Biochemist: The target is the bacterial ribosome-associated translation inhibitor RaiA.

Target sequence: MTMEANVLIHWKGLRNDEDVQIHLSDRCREIAEEFPETQLYELSIEASHRKIQCHGHVNGKQTRVAAHAQDLPTARQAADLVLDKLHRELRREHDKRIFSRRRRAQRDPSKRILQ

Starting minibinder: DELIEIAERILRAAERGGVDAEQLRVYLFFYKIASEKARESGSEEDRRRARFYREMVRGYAREVLEELRALQ

The predicted pose of the binder on its target:
Amino acid sequence: MTMEANVLIHWKGLRNDEDVQIHLSDRCREIAEEFPETQLYELSIEASHRKIQCHGHVNGKQTRVAAHAQDLPTARQAADLVLDKLHRELRREHDKRIFSRRRRAQRDPSKRILQ
Amino acid sequence: DELIEIAERILRAAERGGVDAEQLRVYLFFYKIASEKARESGSEEDRRRARFYREMVRGYAREVLEELRALQ
């Protein structure tokens, strides 16, 4: 039985490119095979005055990483850079879990900050 | 949206103070998109996604603010 991560790619201010869409989806699924605890890969690719930027995050059980890239000439370059950053962060978080035996020392970041 | 205004002020303060706010920046971006889509569509799925991003923004904004306060 194959469990596949959910991959969402949003295109803002430019036409989606089917070849780029397929490429990015394949990359996300390859990363998800390396990190099976990940469940959602979401990217937003945005045009901004002749340049491209990308925002991305990966979520899963006990896994949350996010990255941003800007001022790139193409959608593929911006999104690939974000995926590279996310991949590195996933490796870092994975290594921390292996290295650390602590149960849960951190405060929940979702606490309300508006009083 | 009040949360958006507050989070943007915290991001600007983090930039001035040299505090890493990458997570807040990304989740705020997705929250803006999800919030607008939820208003336009009215669907429960879009509202749920907006709530998810709202909680992430709240949590990361608090973390950045605490770090900024520790520098003072």
């Amino acid at each position: 039985m194959t469990m596949e991560a959910n991959v969402l790619i949003h295109w803002k201010g430019l036409r989606n490119d089917e070849d780029v869409q397929i490429h990015l989806s394949d990359r996300c699924r390859e990363i998800a095979e390396e990190f099976p605890e990940t469940q959602l890969y979401e990217l937003s690719i945005e045009a901004s005055h002749r340049k491209i930027q990308c925002h991305g995050h990966v979520n899963g059980k006990q896994t949350r990483v996010a990255a941003h890239a800007q001022d790139l000439p193409t959608a593929r370059q911006a999104a690939d850079l974000v995926l590279d950053k996310l991949h590195r962060e996933l490796r870092r978080e994975h290594d921390k879990r292996i290295f650390s035996r602590r149960r849960r020392a951190q405060r929940d970041p979702s606490k309300r900050i508006l009083q | 949206d009040e949360l958006i205004e507050i989070a943007e002020r915290i991001l600007r303060a983090a930039e001035r103070g040299g505090v890493d706010a990458e997570q807040l920046r990304v989740y705020l971006f997705f929250y803006k998109i999800a919030s607008e889509k939820a208003r336009e569509s009215g669907s429960e799925e879009d509202r749920r996604r907006a709530r998810f991003y709202r909680e992430m923004v709240r949590g990361y904004a608090r973390e950045v603010l605490e770090e900024l306060r520790a520098l003072q």

Structural biologist: Every structure here is predicted, and each outcome is judged by a model's interface score, with nothing measured in a lab.

Biochemist: What happens with the binder swap Tyr53 to Asp?

Structural biologist: Tyr53, on helix 3, hydrogen-bonds to target Glu42 and His57 and rests against that histidine. The design is far inferior by the score. The model cannot place the binder confidently, perhaps because the new negative charge repels Glu42.

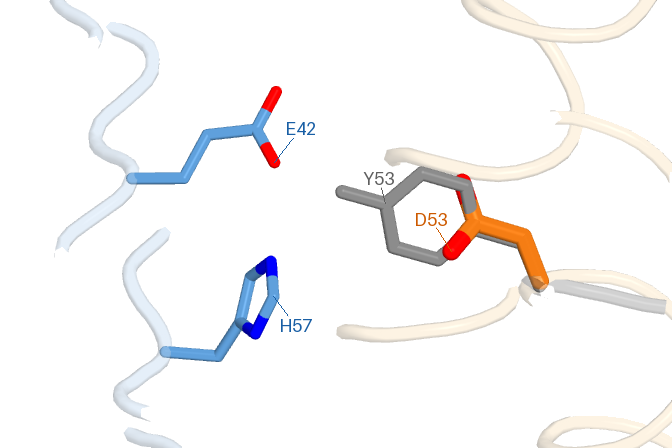
Tyr53 to Asp, overlaid on the earlier pose, with the old side chain gray, the new one orange, and target Glu42 and His57 blue. In every panel, a dashed line is a polar contact in that particular model; the text goes by what most predictions agree on, which may be fewer bonds.

Biochemist: How about Phe30 to Tyr, Gly59 to Val and Glu63 to Tyr?

Structural biologist: Phe30, on helix 2, covers target strand residues Glu42 through Ser44 and His55 through His57; the other two have no steady partner. This design is far inferior, with no reliable placement. Burying a hydroxyl may be costly, but the swaps cannot be separated.

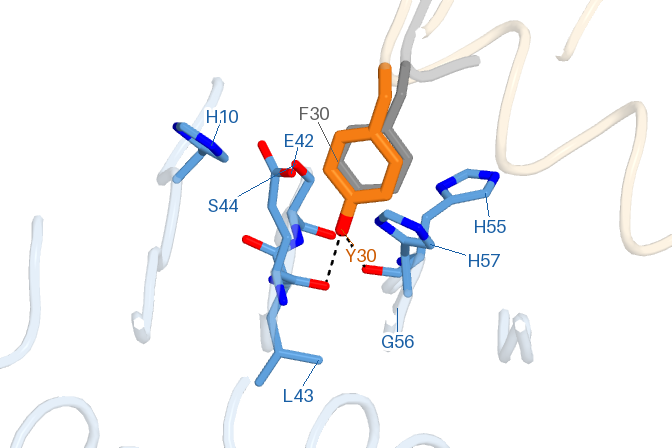
Phe30 to Tyr beside target Glu42, Ser44, His55 and His57.

Biochemist: And Gln23 to Tyr?

Structural biologist: Gln23, on helix 2, touches target Val65 and Ala66 and hydrogen-bonds to the Ala66 backbone. The result is superior by the score and becomes the working design. Tyrosine keeps both neighbors and trades the backbone bond for one to target Glu89, so its broad ring and longer reach probably help. Binder Glu22 and Val26 also gain contact with target His68, and Glu22 forms a salt bridge with target Lys85.

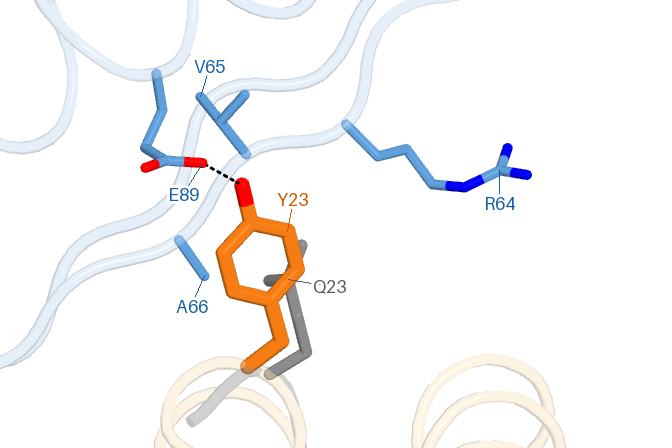
Gln23 to Tyr near target Val65, Ala66 and Glu89.

Biochemist: What about Arg25 to Tyr, Phe29 to Tyr and Tyr60 to Phe?

Structural biologist: On helix 2, Arg25 touches target His68, and Phe29 lies against target Ser44, Glu46 and His55. Tyr60, on helix 3, grazes target Arg64. The combination is superior, and all three swaps join the working design. In a shifted pose, Tyr25 hydrogen-bonds to His55 and Tyr29 to Ser44 and Glu46, while Phe60 has no steady partner and the bridge to target Lys85 goes. Rings with hydroxyls plausibly suit this polar patch, though no single swap can take credit.

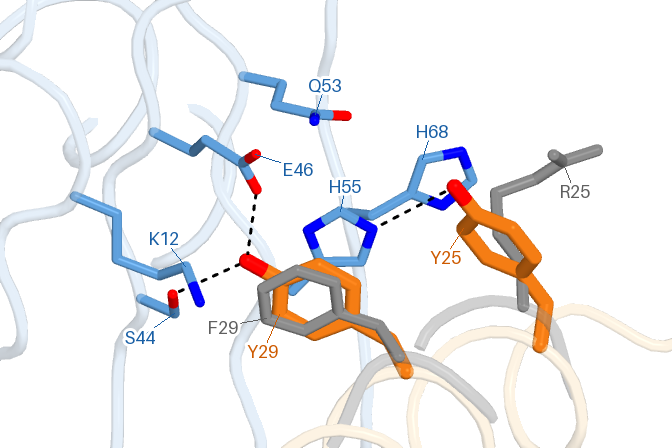
Phe29 to Tyr and Arg25 to Tyr with target Ser44, Glu46, His55 and His68.

Biochemist: What does Glu22 to Trp do?

Structural biologist: Glu22, on helix 2, touches target Ala67 and hydrogen-bonds to both backbone and side chain of target His68. By the score, this design is far inferior. No dependable pose emerges; the bulky indole probably cannot replace a carboxylate that accepts hydrogen bonds.

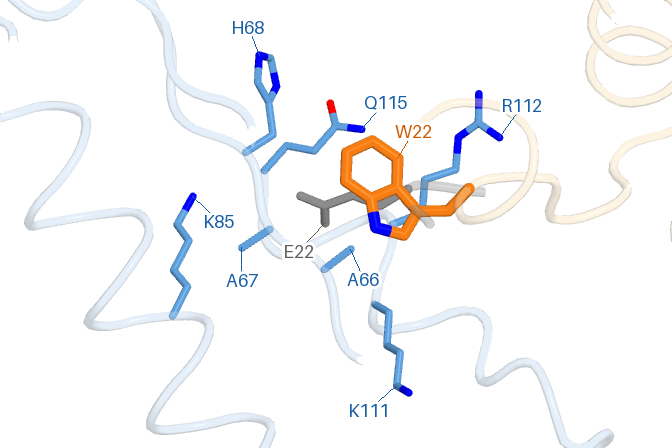
Glu22 to Trp near target Ala67, His68 and Lys85.

Biochemist: And Tyr27 to Phe?

Structural biologist: Tyr27, on helix 2, hydrogen-bonds to target His57 and Asn59 and lies against His57 and Ala66. The score is about level, so the working design keeps tyrosine. Phenylalanine retains the packing without the bonds, suggesting that the ring matters more than the hydroxyl.

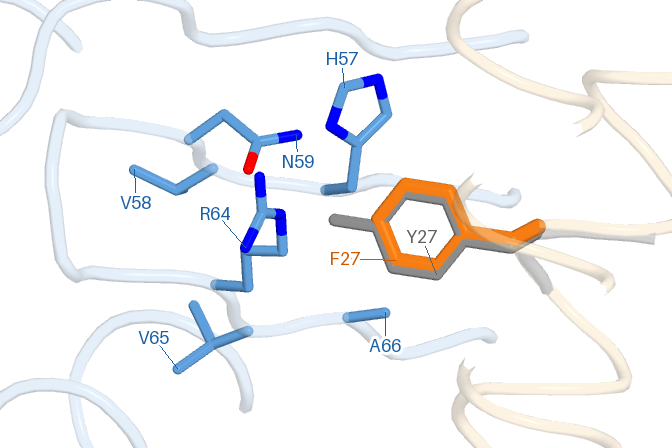
Tyr27 to Phe beside target His57, Asn59 and Ala66.

Biochemist: How do Phe30 to Ile, Met56 to Leu and Glu67 to Asp fare?

Structural biologist: Phe30 spans the target strands, while on helix 3 Met56 touches target Arg64 and Glu67 brushes target Arg112. The design comes out far inferior. Leu56 keeps Arg64, but Ile30 reaches only target His57, the pose moves, and binder Tyr25 and Tyr29 each lose a hydrogen bond. Losing the broad, flat ring is the likeliest cause.

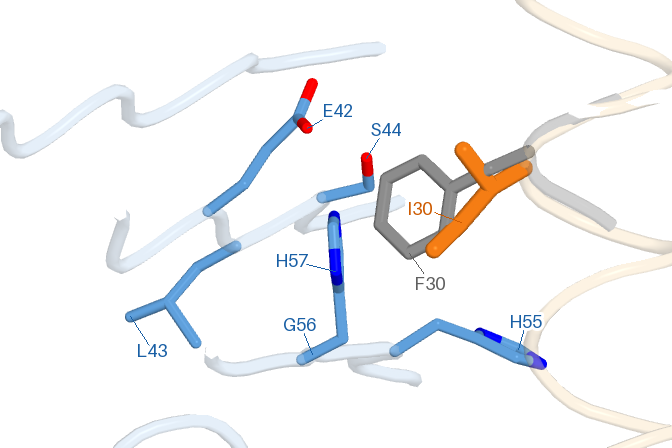
Phe30 to Ile with target Glu42, Ser44, His55 and His57.

Biochemist: What of Met56 to Trp, Arg62 to Ile and Glu67 to Tyr?

Structural biologist: Met56 meets target Arg64, Arg62 has no steady partner, and Glu67 only skims target Arg112. This one is far inferior by the score. The binder shifts, Trp56 touches target Asn59 and Arg64, and the other two make no lasting contact. The contacts do not explain the drop.

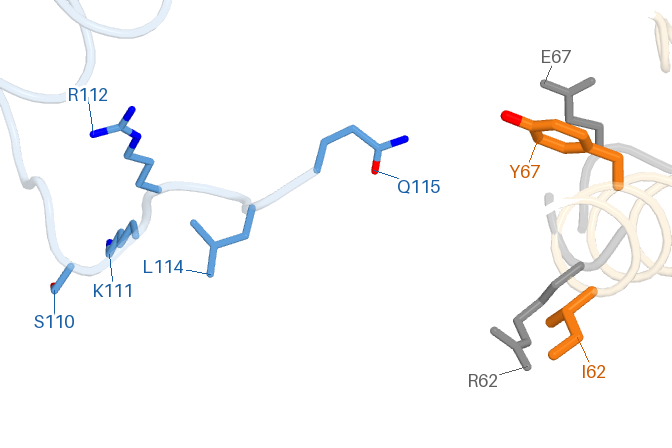
Glu67 to Tyr and Arg62 to Ile near target Arg112, Leu114 and Gln115.

Biochemist: And Tyr27 to His?

Structural biologist: Tyr27 links target His57, Asn59 and Ala66. With histidine, the design is far inferior. Only its His57 contact survives, the pose changes, and binder Phe52 leaves Asn59. A smaller, more polar ring seems unable to supply the packing that phenylalanine preserves.

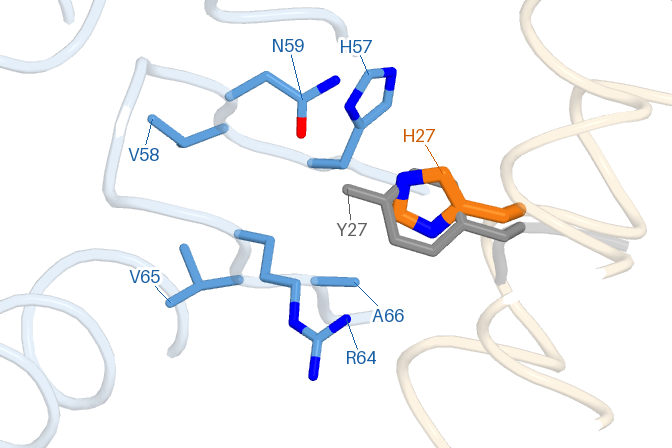
Tyr27 to His beside target His57, Asn59 and Ala66.

Biochemist: What comes of Tyr23 to Arg, Tyr53 to Leu and Glu63 to Gln?

Structural biologist: Tyr23 contacts target Val65, Ala66 and Glu89, Tyr53 bonds to target Glu42 and His57, and Glu63 has no steady partner. The score is essentially unchanged, and the working design stays. In a shifted pose, Arg23 keeps Ala66 and hydrogen-bonds to the backbone of target Arg64, a residue binder Phe60 now touches. Leu53 loses contact, which suggests that aspartate's trouble there is its charge, although compensation is possible.

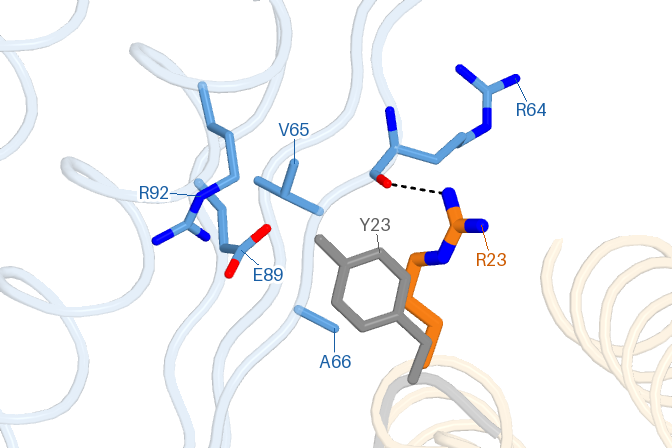
Tyr23 to Arg near target Arg64, Ala66 and Glu89.

Biochemist: How about Glu22 to Tyr, Tyr23 to Gln and Arg49 to Ile?

Structural biologist: Glu22 bonds to target His68, Tyr23 to target Glu89, and Arg49, on helix 3, forms a salt bridge with target Glu42. The design is inferior by a wide margin, and its placement is uncertain. Undoing the earlier gain at position 23 while removing two charged partners may all contribute.

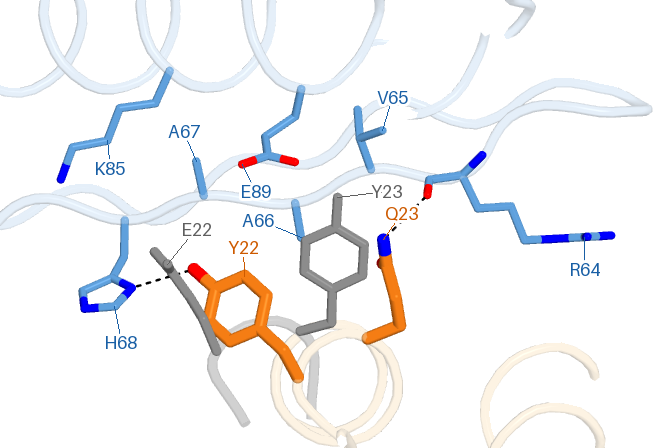
Glu22 to Tyr and Tyr23 to Gln with target Ala66, His68 and Glu89.

Biochemist: And Phe30 to Tyr, Arg62 to Glu and Glu67 to Leu?

Structural biologist: Phe30 covers the patch around target Ser44 and His55; the other two make little or no contact. The result is inferior by the score. Tyr30 hydrogen-bonds to both residues' backbones and the Ser44 side chain, while binder Tyr29 loses its Ser44 bond. The two hydroxyls may compete, though the accompanying swaps could matter too.

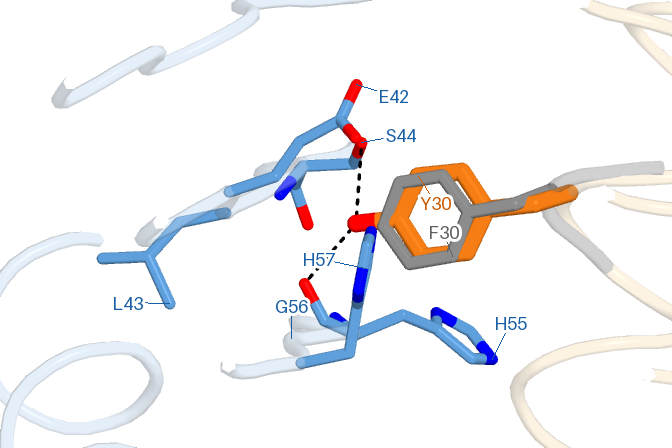
Phe30 to Tyr among target Glu42, Ser44, His55 and His57.

Biochemist: What happens with Tyr29 to Lys, Arg49 to Met and Glu66 to Met?

Structural biologist: Tyr29 bonds to target Ser44 and Glu46, Arg49 pairs with target Glu42, and Glu66 lacks a steady partner. The score rates this design far inferior. Lys29 forms a salt bridge with Glu46 but leaves Ser44, Met49 loses contact, and the shifted binder gives up its bond to target Glu89. One new charge pair apparently cannot offset those losses.

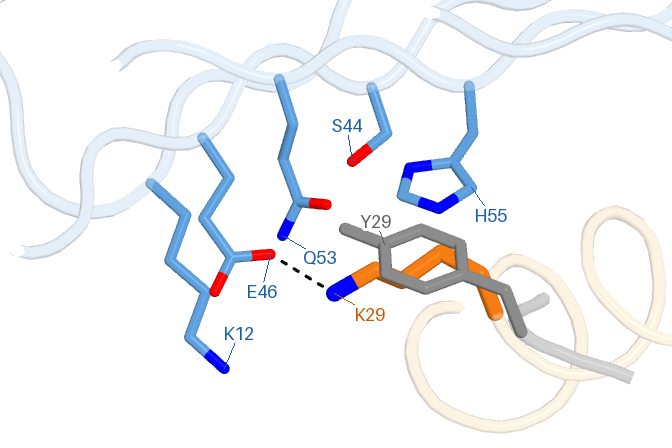
Tyr29 to Lys beside target Ser44, Glu46 and His55.

Biochemist: What about Arg62 to Gly?

Structural biologist: Arg62, on helix 3, makes no lasting target contact. The design scores about the same and is not adopted. Glycine makes none either, which probably explains the indifference.

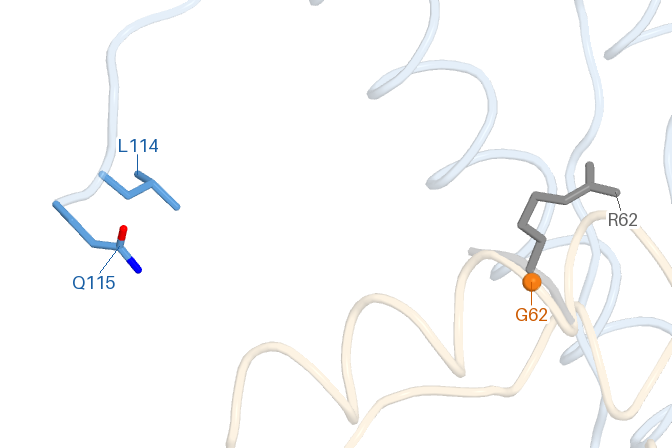
Arg62 to Gly with target Leu114 and Gln115.

Biochemist: And Arg62 to Ser?

Structural biologist: Replacing that same unengaged arginine leaves the score about level, so the working design stands. Serine also finds no partner, and binder Phe60 gains contact with target Arg64 without evident benefit.

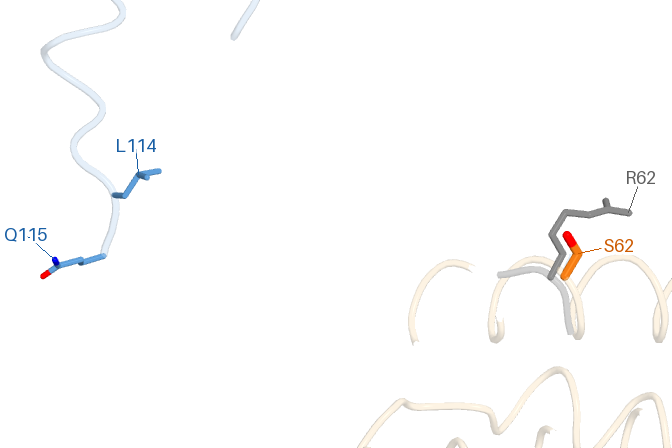
Arg62 to Ser with target Leu114 and Gln115.

Biochemist: How do Ile33 to Met, Met56 to Ile and Leu71 to Ala fare?

Structural biologist: Ile33, on helix 2, touches target Lys12, Met56 touches target Arg64, and Leu71 has no steady partner. This design is superior by the score and becomes the working design. The pose adjusts, Met33 reaches target His10, and both Ile56 and Phe60 lie against Arg64. Better packing at the edges of the site may be responsible, but no swap is isolated.

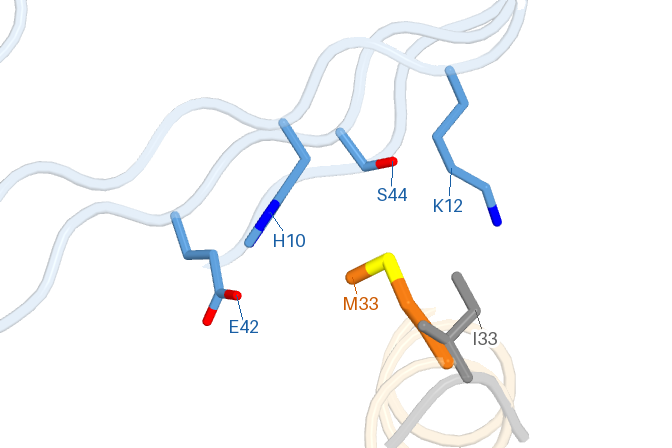
Ile33 to Met near target His10 and Lys12.

Biochemist: What of Tyr23 to Trp, Tyr27 to Trp and Tyr29 to Ser?

Structural biologist: Tyr23 hydrogen-bonds to target Glu89, Tyr27 to target His57 and Asn59, and Tyr29 to target Ser44 and Glu46. The outcome is far inferior. Both tryptophans still pack, and Trp23 bonds to the target Ala66 backbone, but Ser29 touches only target His55. The tyrosines' bonds and binder Arg49's salt bridge disappear, so the cost may be cumulative.

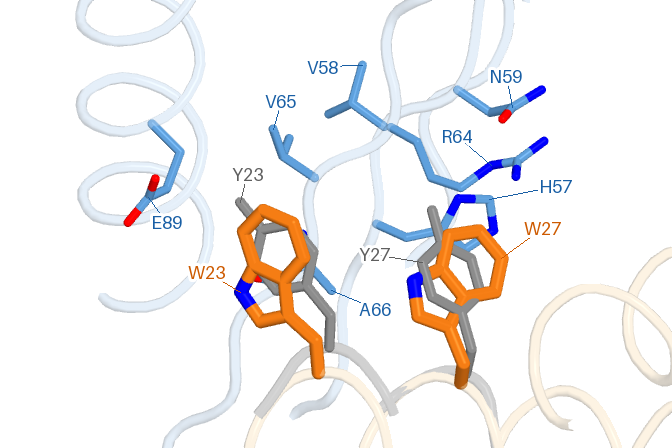
Tyr27 to Trp and Tyr23 to Trp beside target His57, Arg64, Ala66 and Glu89.

Biochemist: And Val26 to Thr, Tyr53 to Gln and Ile56 to Gln?

Structural biologist: Val26, on helix 2, sits against target Ala66 and Ala67, Tyr53 bonds to target Glu42 and His57, and Ile56 touches target Arg64. The score is comparable, leaving the working design in place. Thr26 touches target His55 and Ala66, Gln53 keeps both bonds, and Gln56 bonds to Arg64. These may balance the loss of binder Arg49's salt bridge and Tyr27's bond to His57.

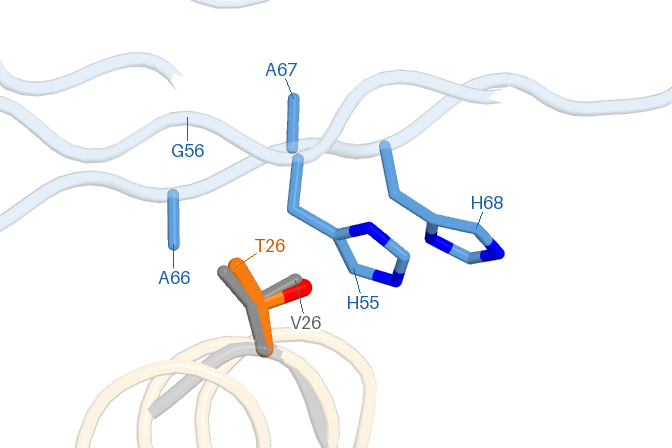
Val26 to Thr near target His55, Ala66 and Ala67.

Biochemist: How about Tyr25 to His, Val26 to Tyr and Phe52 to Gln?

Structural biologist: Tyr25 contacts target His55 and His68, Val26 meets target Ala66 and Ala67, and Phe52, on helix 3, touches target Asn59. By the score, the design is far inferior. His25 and Gln52 lose contact, while Tyr26 extends onto His68 and binder Glu22 loses its hold there. The larger ring may crowd Glu22 out, though all three swaps could contribute.

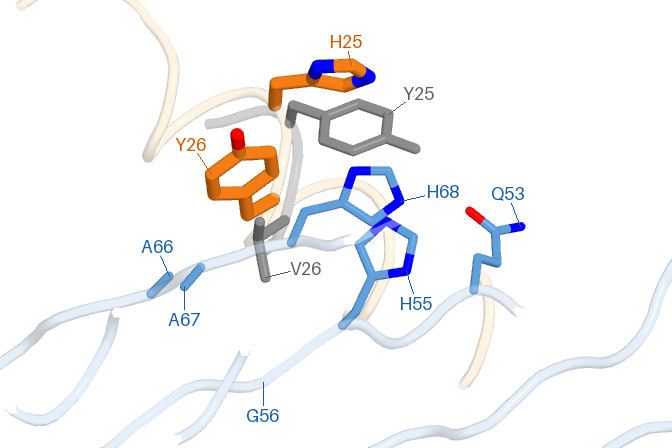
Val26 to Tyr and Tyr25 to His with target His55, Ala66, Ala67 and His68.

Biochemist: Which design is best overall?

Structural biologist: The working design carrying Gln23 to Tyr, Arg25 to Tyr, Phe29 to Tyr, Ile33 to Met, Met56 to Ile, Tyr60 to Phe and Leu71 to Ala. It is far superior to the start by the score, and its predicted interface is confident.

Its sequence: DELIEIAERILRAAERGGVDAEYLYVYLYFYKMASEKARESGSEEDRRRARFYREIVRGFAREVLEELRAAQ

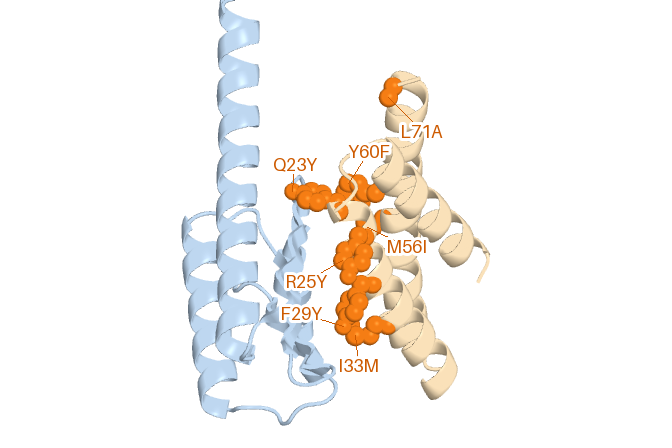
The whole final complex, with the target pale blue, the binder pale orange and side chains that differ from the start as orange spheres.

Biochemist: So what does this target want from a binder?

Structural biologist: The predictions favor an aromatic face on helix 2 laid across the target's strands. That means phenylalanine at binder position 30, tyrosine or phenylalanine at 27, and tyrosines at 23, 25 and 29, whose hydroxyls reach target Glu89, His55, Ser44 and Glu46. They also favor glutamate at 22 for target His68 and a small side chain at 26.

Around that core, the favored design sets Met33 against target His10, Phe52 against target Asn59, and Ile56 and Phe60 against target Arg64. Arg49 and an uncharged residue at 53 face target Glu42, while binder position 62 appears tolerant.

Single swaps argue against aspartate at 53, tryptophan at 22 and histidine at 27. Combined swaps argue, less certainly, against isoleucine or tyrosine at 30, losing the ring at 29 and adding bulk at 26. Extra hydrogen bonds alone are no assurance of tighter predicted binding; the predictions favor them where the aromatic packing stays intact.